Researcher: The target is a DUF3775 domain-containing protein from Sphingomonadales: MDRRSILASLLAFDRPLPELNDALDGLEWSDEPVETLRRTHIAAVVRRFAAATLTAGEVEAWASLVESREDLGFEPRHEEAIADALFDLGNPDLQGALHEIVDDLLEALEG

The starting design is a 77-residue minibinder: MKVEDYIDELIEDFRKEVEEEAKKTGDKEKLKKFAYKLADEVRKKLQDKEKEQGANNKERMKYKKILREGFKKVLLN

Here is the predicted structure of the unmutated complex.
Amino acid sequence: MDRRSILASLLAFDRPLPELNDALDGLEWSDEPVETLRRTHIAAVVRRFAAATLTAGEVEAWASLVESREDLGFEPRHEEAIADALFDLGNPDLQGALHEIVDDLLEALEG
Amino acid sequence: MKVEDYIDELIEDFRKEVEEEAKKTGDKEKLKKFAYKLADEVRKKLQDKEKEQGANNKERMKYKKILREGFKKVLLN
Repeated sequence: MDRRSILASLLAFDRPLPELNDALDGLEWSDEPVETLRRTHIAAVVRRFAAATLTAGEVEAWASLVESREDLGFEPRHEEAIADALFDLGNPDLQGALHEIVDDLLEALEG
Repeated sequence: MKVEDYIDELIEDFRKEVEEEAKKTGDKEKLKKFAYKLADEVRKKLQDKEKEQGANNKERMKYKKILREGFKKVLLN
């Protein structure tokens, strides 16, 4: 898979994290933003957690992996909301358990 | 300097700045917003160091994990 396709798959979280990690490990380093992380990507992951199709651990690991990418852009004019949401998802103890902040997260991303 | 040693310096500087800001404000939400913005600045410094050192993806992911754990230790105390 090429970089753009791997990053699109990461953002959609349409594959298990081990597969995404293996694909990303095959890429050379780049800081060129070839895909854009949008509020809808994060909101979809939060909703999958709320529907119990993702565990809190999977969400935390996904957020950490996405945050580590230097080849992703952030949705224009929503950079702070996206960065804050990623930080909350990657550090769940700071704001309480993930199930307690779902509504606040979705409001911040979509409100 | 080794990247890991630099990360330790970044975490210590982050801790000091968060503690100093905590002395200035009793507002937990303002302190949180300050800390999150500072964490973004620290991440950019690490990215610059990783670029200088030619770190590969595995090394960069390792370094970012170390930094993230350091942020947690500061913010949870």

Where do they meet?

Modeller: The binder's second and third helices cover a largely acidic site, running from the target's N21, D25 and W29, past E67, S68 and E70, to a hydrophobic patch at F87 and L94. All structures and effects here come from comparing computed predictions, not from measurement. Each variant is judged against the template, the best design so far.

Researcher: The binder's K32 touches target Q95, its E50 lies near target E70, and its K72 contacts target E60 and N91. Weaker or stronger with K32N/E50I/K72R?

Modeller: Much weaker, by prediction. No reliable pose emerges, so contacts cannot explain the loss, and no single mutation can be blamed.

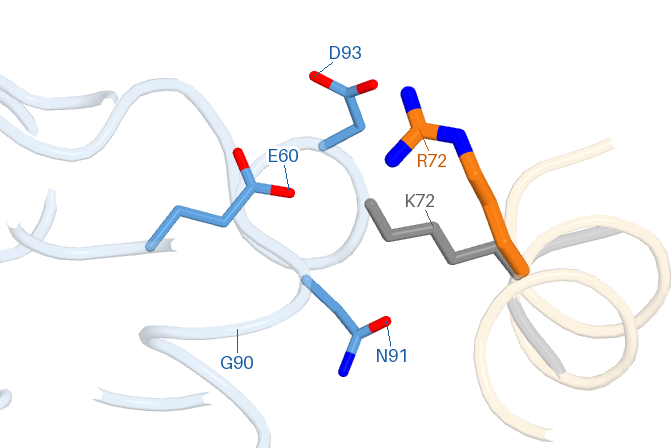
K72R overlaid on the template's pose, with the old side chain gray, the new one orange, and target E60, G90, N91 and D93 blue. These views use one predicted model apiece and draw its polar contacts as dashes; a bond that most other predictions lack is treated as absent in the text.

Researcher: Binder Y36 lies against target D84 and F87 and hydrogen-bonds to D88, while binder A55 and M61 only graze the surface. Does Y36L/A55W/M61F leave binding intact?

Modeller: No, it impairs predicted binding, and the pose is uncertain. Losing the tyrosine's ring and hydroxyl could matter, as could the added bulk elsewhere.

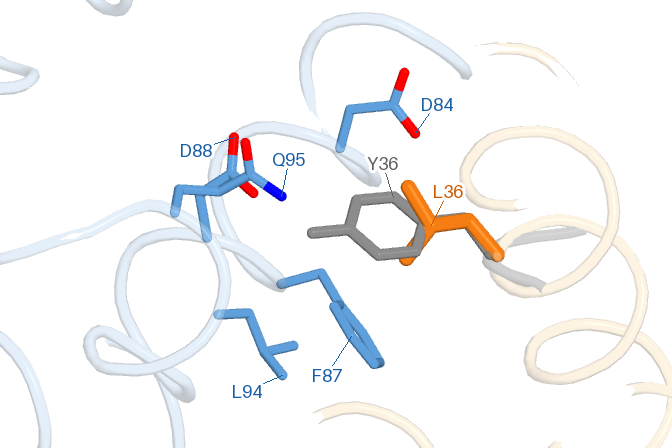
Y36L overlaid on the template's pose, beside target D84, F87 and D88.

Researcher: E17, on the binder's first helix, makes no lasting target contact. Is the E17K variant a weaker or stronger partner?

Modeller: Apparently neither, as modelled. The lysine also stays clear of the target.

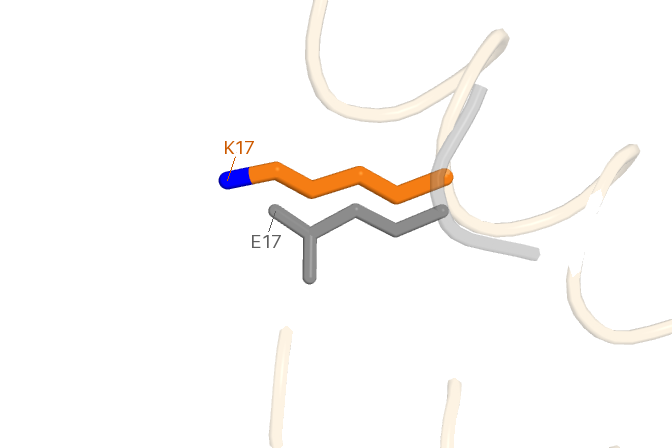
E17K, with no target residue close enough to show.

Researcher: K64, on the binder's third helix, rests on target S68 and forms a salt bridge with E70. Suppose K64N were present. Would the binder be poorer?

Modeller: No, it is predicted to be far better, and becomes the template. Asparagine hydrogen-bonds to target S64 and E67, while binder N57 gains bonds to target N21 and D25, and binder K58 pairs with D25. A shorter side chain may let the helix settle more snugly.

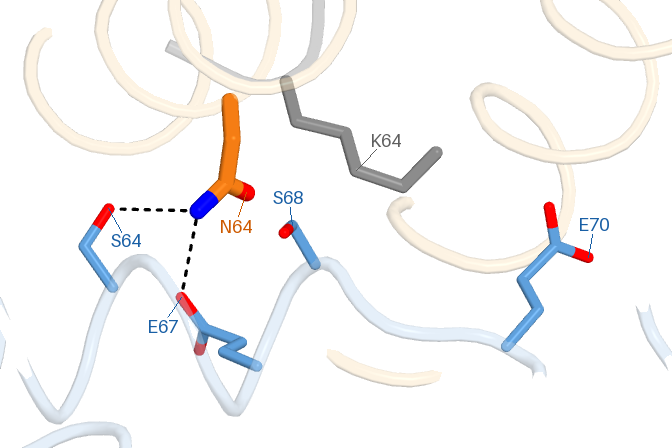
K64N beside target S64, E67, S68 and E70.

Researcher: Binder N57 now hydrogen-bonds to target N21, D25 and R69 and touches L24. Which binds more tightly, N57H or the template?

Modeller: N57H, by prediction, so it is carried forward. Histidine keeps the bond to target N21 and lies against L24 and D25. Its ring may fit this surface well enough to offset the lost hydrogen bonds and the loss of binder K58's salt bridge.

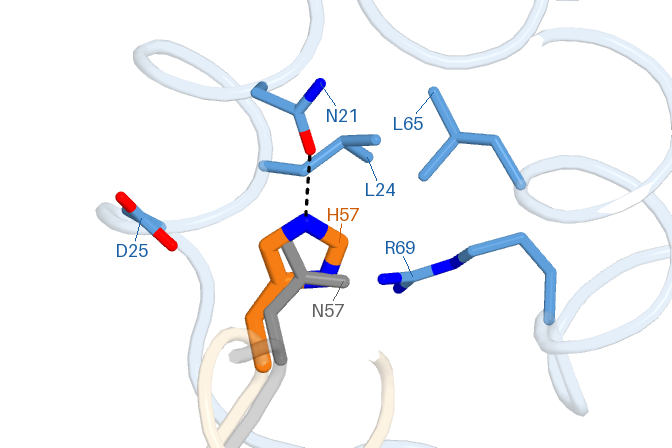
N57H beside target N21, L24 and D25.

Researcher: K51, on the binder's second helix, leans on target W29. Weaker or stronger with K51R?

Modeller: Neither, as computed, so lysine stays. Arginine keeps that contact and adds a salt bridge to target E70. Either long, positive side chain seems to suit an aromatic ring flanked by acids.

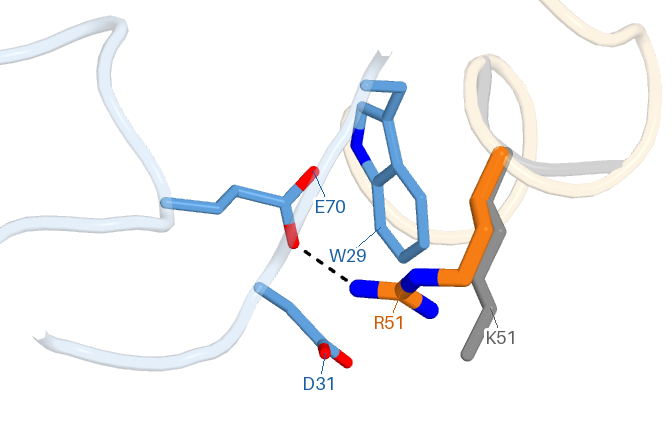
K51R beside target W29, D31 and E70.

Researcher: Q47, on the same helix, sits against target E70. Does Q47A leave binding intact?

Modeller: No, predicted binding suffers. Alanine still touches E70, but binder R60 loses its salt bridge there, and binder N64 its bond to target E67. Glutamine may help organize these polar neighbours.

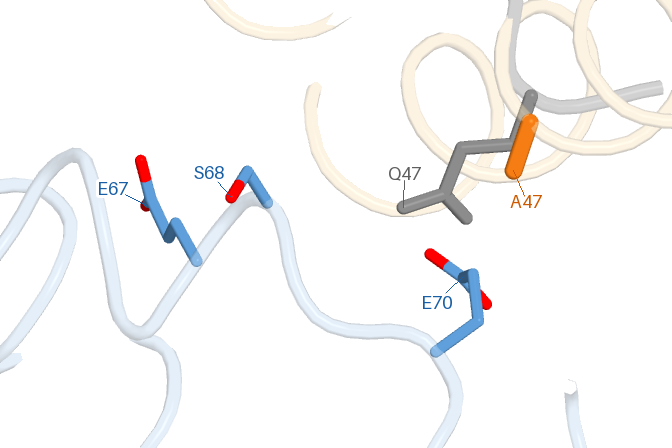
Q47A beside target E67, S68 and E70.

Researcher: Returning to binder K51 on target W29, is the K51Q variant a weaker or stronger partner?

Modeller: Far weaker, the prediction suggests, with no dependable pose. Since arginine is tolerated and neutral glutamine is not, positive charge probably matters here, perhaps along with reach.

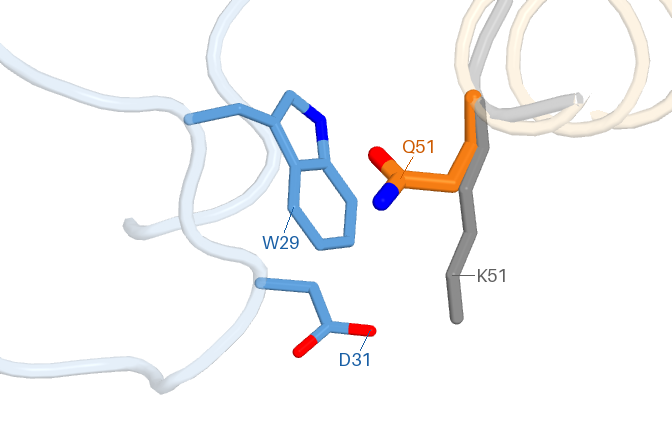
K51Q overlaid on the template's pose, beside target W29 and D31.

Researcher: Binder V3, V42 and D48 have no stable contact with the target. With V3I/V42T/D48K, would the binder be poorer?

Modeller: No, it is expected to be about as good. The new residues do not engage the target either, and binder N64's bond to target E67 disappears without evident cost.

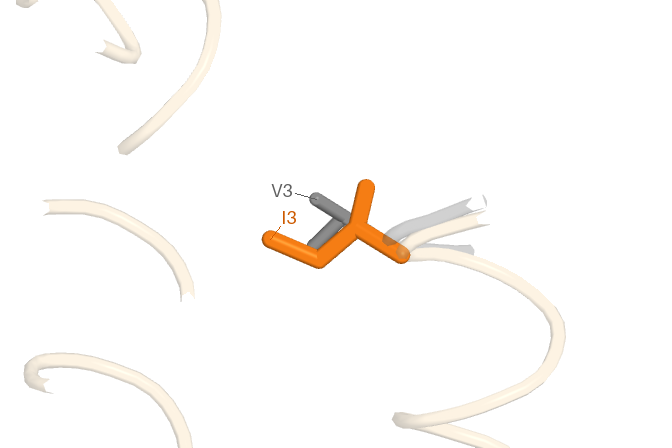
V3I, with no target residue within drawing range.

Researcher: Compare D48K alone, at that noncontacting position, with the template. Which binds more tightly?

Modeller: Neither; their predictions look equivalent, and the template stays. Lysine finds no partner, suggesting that positive charge needs specific placement even against an acidic target.

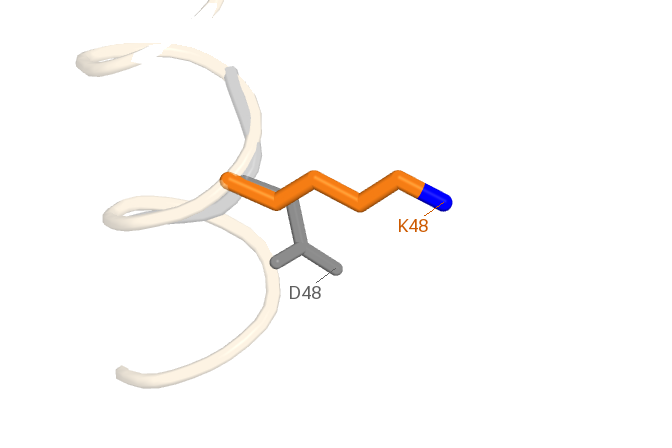
D48K, with no target residue near enough to draw.

Researcher: Binder Q47 touches target E70, binder R60 pairs with that same acid, and binder K58 brushes target D25. Weaker or stronger with Q47N/K58M/R60N?

Modeller: Much weaker, as modelled. N47 still touches target E70, M58 meets target D25, and N60 bonds to target S68. However, the arginine's salt bridge is gone, as are binder N64's hydrogen bonds. Those losses plausibly hurt, though the mutations' shares cannot be separated.

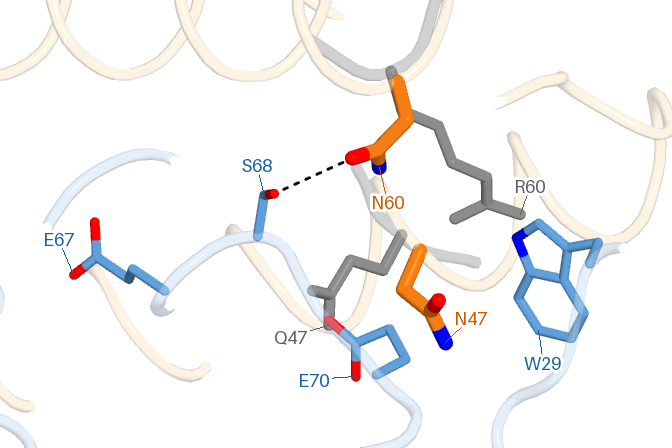
Q47N/R60N beside target W29, E67, S68 and E70.

Researcher: Binder K72 now only skims target P92 and L94. Does K72W leave binding intact?

Modeller: Yes, predicted binding is essentially untouched, and the template is kept. Tryptophan covers target F87, N91 and P92, but contacts with target Q95 and binder K51's hold on W29 are lost. Gains and losses may cancel.

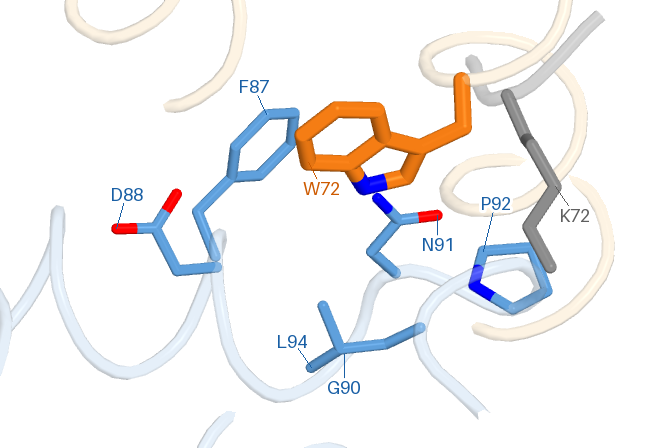
K72W beside target F87, N91 and P92.

Researcher: Binder K51 touches target W29, binder N64 bonds to target S64 and E67, and binder L76 meets target L94. Is K51Q/N64V/L76E a weaker or stronger partner?

Modeller: Far weaker, it appears from the prediction, and no trustworthy pose forms. K51Q does that by itself, so this says little about the other two mutations.

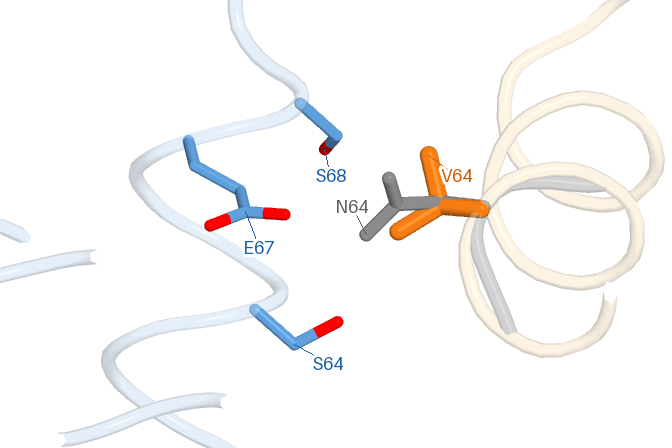
N64V overlaid on the template's pose, beside target S64, E67 and S68.

Researcher: R68, on the binder's third helix, pairs with target E60 and bonds to the backbone of G90. Suppose it became R68Q. Would the binder be poorer?

Modeller: Yes, poorer by prediction. Glutamine bonds to target E67 and N91, and binder K72 takes over the salt bridge, but binder N64 loses its hydrogen bonds. Arginine's reach and charge may keep this stretch aligned.

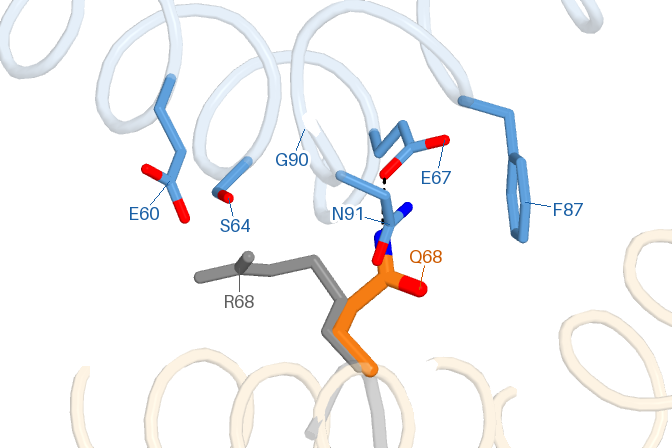
R68Q beside target E60, E67, G90 and N91.

Researcher: Binder V42 is off the interface, binder E50 sits near the like-charged target E70, and binder N64 bonds to target S64 and E67. Which binds more tightly, V42T/E50M/N64L or the template?

Modeller: The variant, as computed, and it becomes the template. L64 nestles against target S68, whose backbone gains a hydrogen bond from binder Q47, and binder K72 pairs with target D93. T42 and M50 make no persistent contact. Relieved repulsion and nonpolar packing may both help, but neither is isolated.

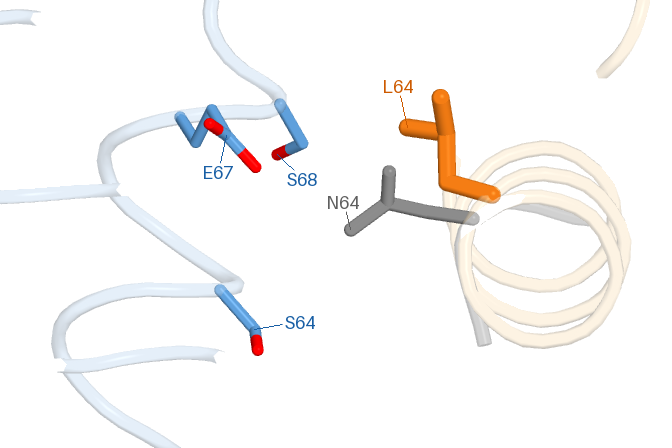
N64L beside target S64, E67 and S68.

Researcher: Binder H57 contacts target N21, L24 and D25, binder R60 spans target W29 and E70, and binder L64 touches target S68. Weaker or stronger with H57F/R60H/L64A?

Modeller: Much weaker, by prediction. The pose shifts, taking F57 to target F74 and E79, while H60 disengages and A64 only grazes target F87. Together, the original residues probably hold the third helix in place.

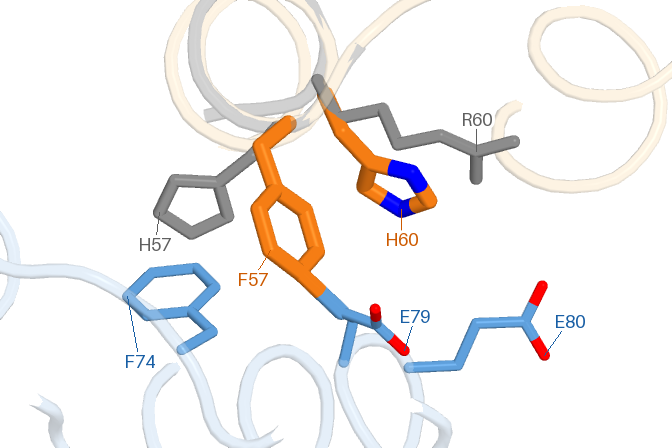
H57F/R60H with the template overlaid on the new pose, beside target F74, E79 and E80.

Researcher: Binder R43 and R60 pair with target E67 and E70 respectively, and binder R68 now contacts target S64 and N91. Does R43P/R60H/R68H leave binding intact?

Modeller: No, modelled binding is severely impaired. P43 touches target E67, H60 meets target W29 and S68, and H68 bonds to E67, but the salt bridges vanish. Losing so much positive charge probably hurts, and proline may also distort the second helix.

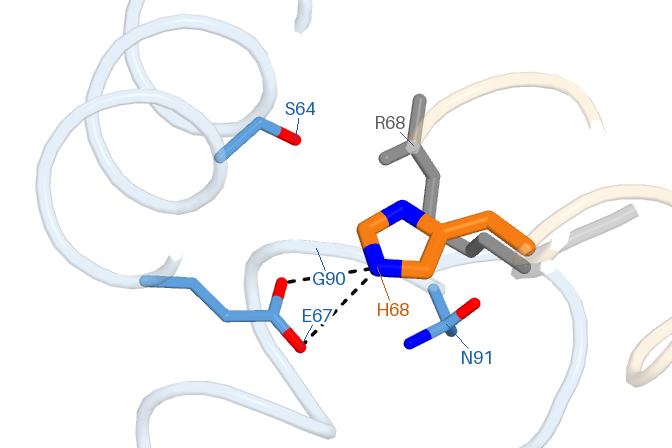
R68H beside target S64, E67 and N91.

Researcher: Binder Q47 bonds to the backbone of target S68 and lies against E70. Is the Q47E variant a weaker or stronger partner?

Modeller: Far weaker, the prediction indicates. The backbone bond disappears, and binder R60 loses its salt bridge to target E70. Glutamate has nearly glutamine's shape, so the likely causes are repulsion from E70 and the missing amide hydrogen-bond donor.

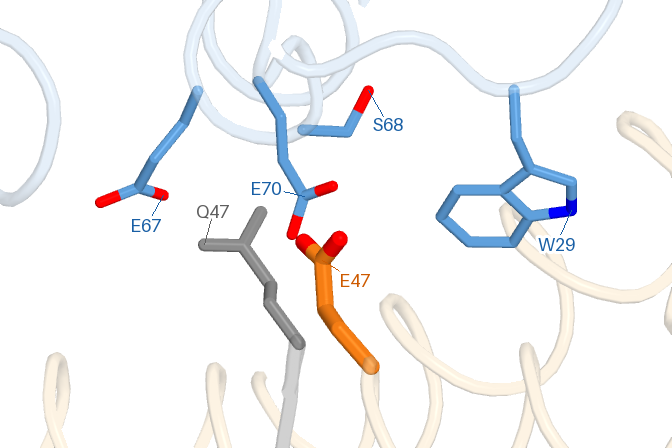
Q47E beside target S68 and E70.

Researcher: Binder Q47 and R60 both contact target E70, and binder F71 rests on target F87. Suppose Q47R/R60K/F71W were present. Would the binder be poorer?

Modeller: Yes, far poorer, as computed. R47 touches target E70 without glutamine's backbone bond, and K60 keeps the salt bridge but nears the positive target R69. W71 still meets target F87, which binder L75 no longer reaches. Any of these changes could contribute.

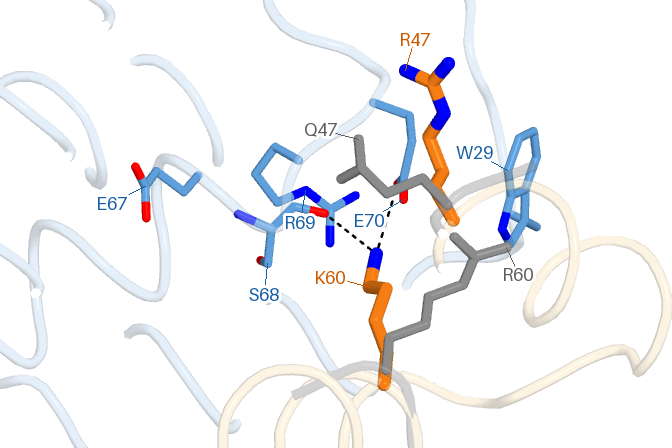
Q47R/R60K beside target S68, R69 and E70.

Researcher: Which design is best overall?

Modeller: The one carrying V42T/E50M/N57H/K64L, predicted to bind far better than the start, with a confidently modelled interface: MKVEDYIDELIEDFRKEVEEEAKKTGDKEKLKKFAYKLADETRKKLQDKMKEQGANHKERMKYLKILREGFKKVLLN

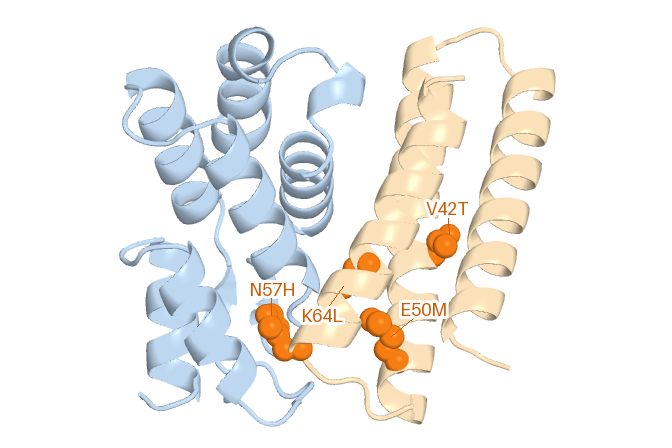
The final complex, with the target pale blue, the binder pale orange, and side chains that differ from the start as orange spheres.

Researcher: What does this target want from a binder?

Modeller: Around target S68 and E70, the predictions favor a binder with neutral glutamine at 47, arginine at 60, and uncharged asparagine or leucine at 64, though that arginine and leucine are judged only in combined mutations. They also favor lysine or arginine at 51 near target W29 and D31, histidine at 57 against target N21 and L24, and arginine at 68.

Binder R43 pairs with target E67, while binder Y36, A39, F71, L75 and L76 cover the target's F87 and L94 patch. Aromatic and nonpolar side chains appear to suit that patch, although their individual contributions are untested.

The predictions disfavor an acid or alanine at binder position 47, glutamine in place of the positive residues at 51 or 68, and replacing several central contacts with shorter side chains at once. Adding positive charge where it has no partner brings no predicted gain.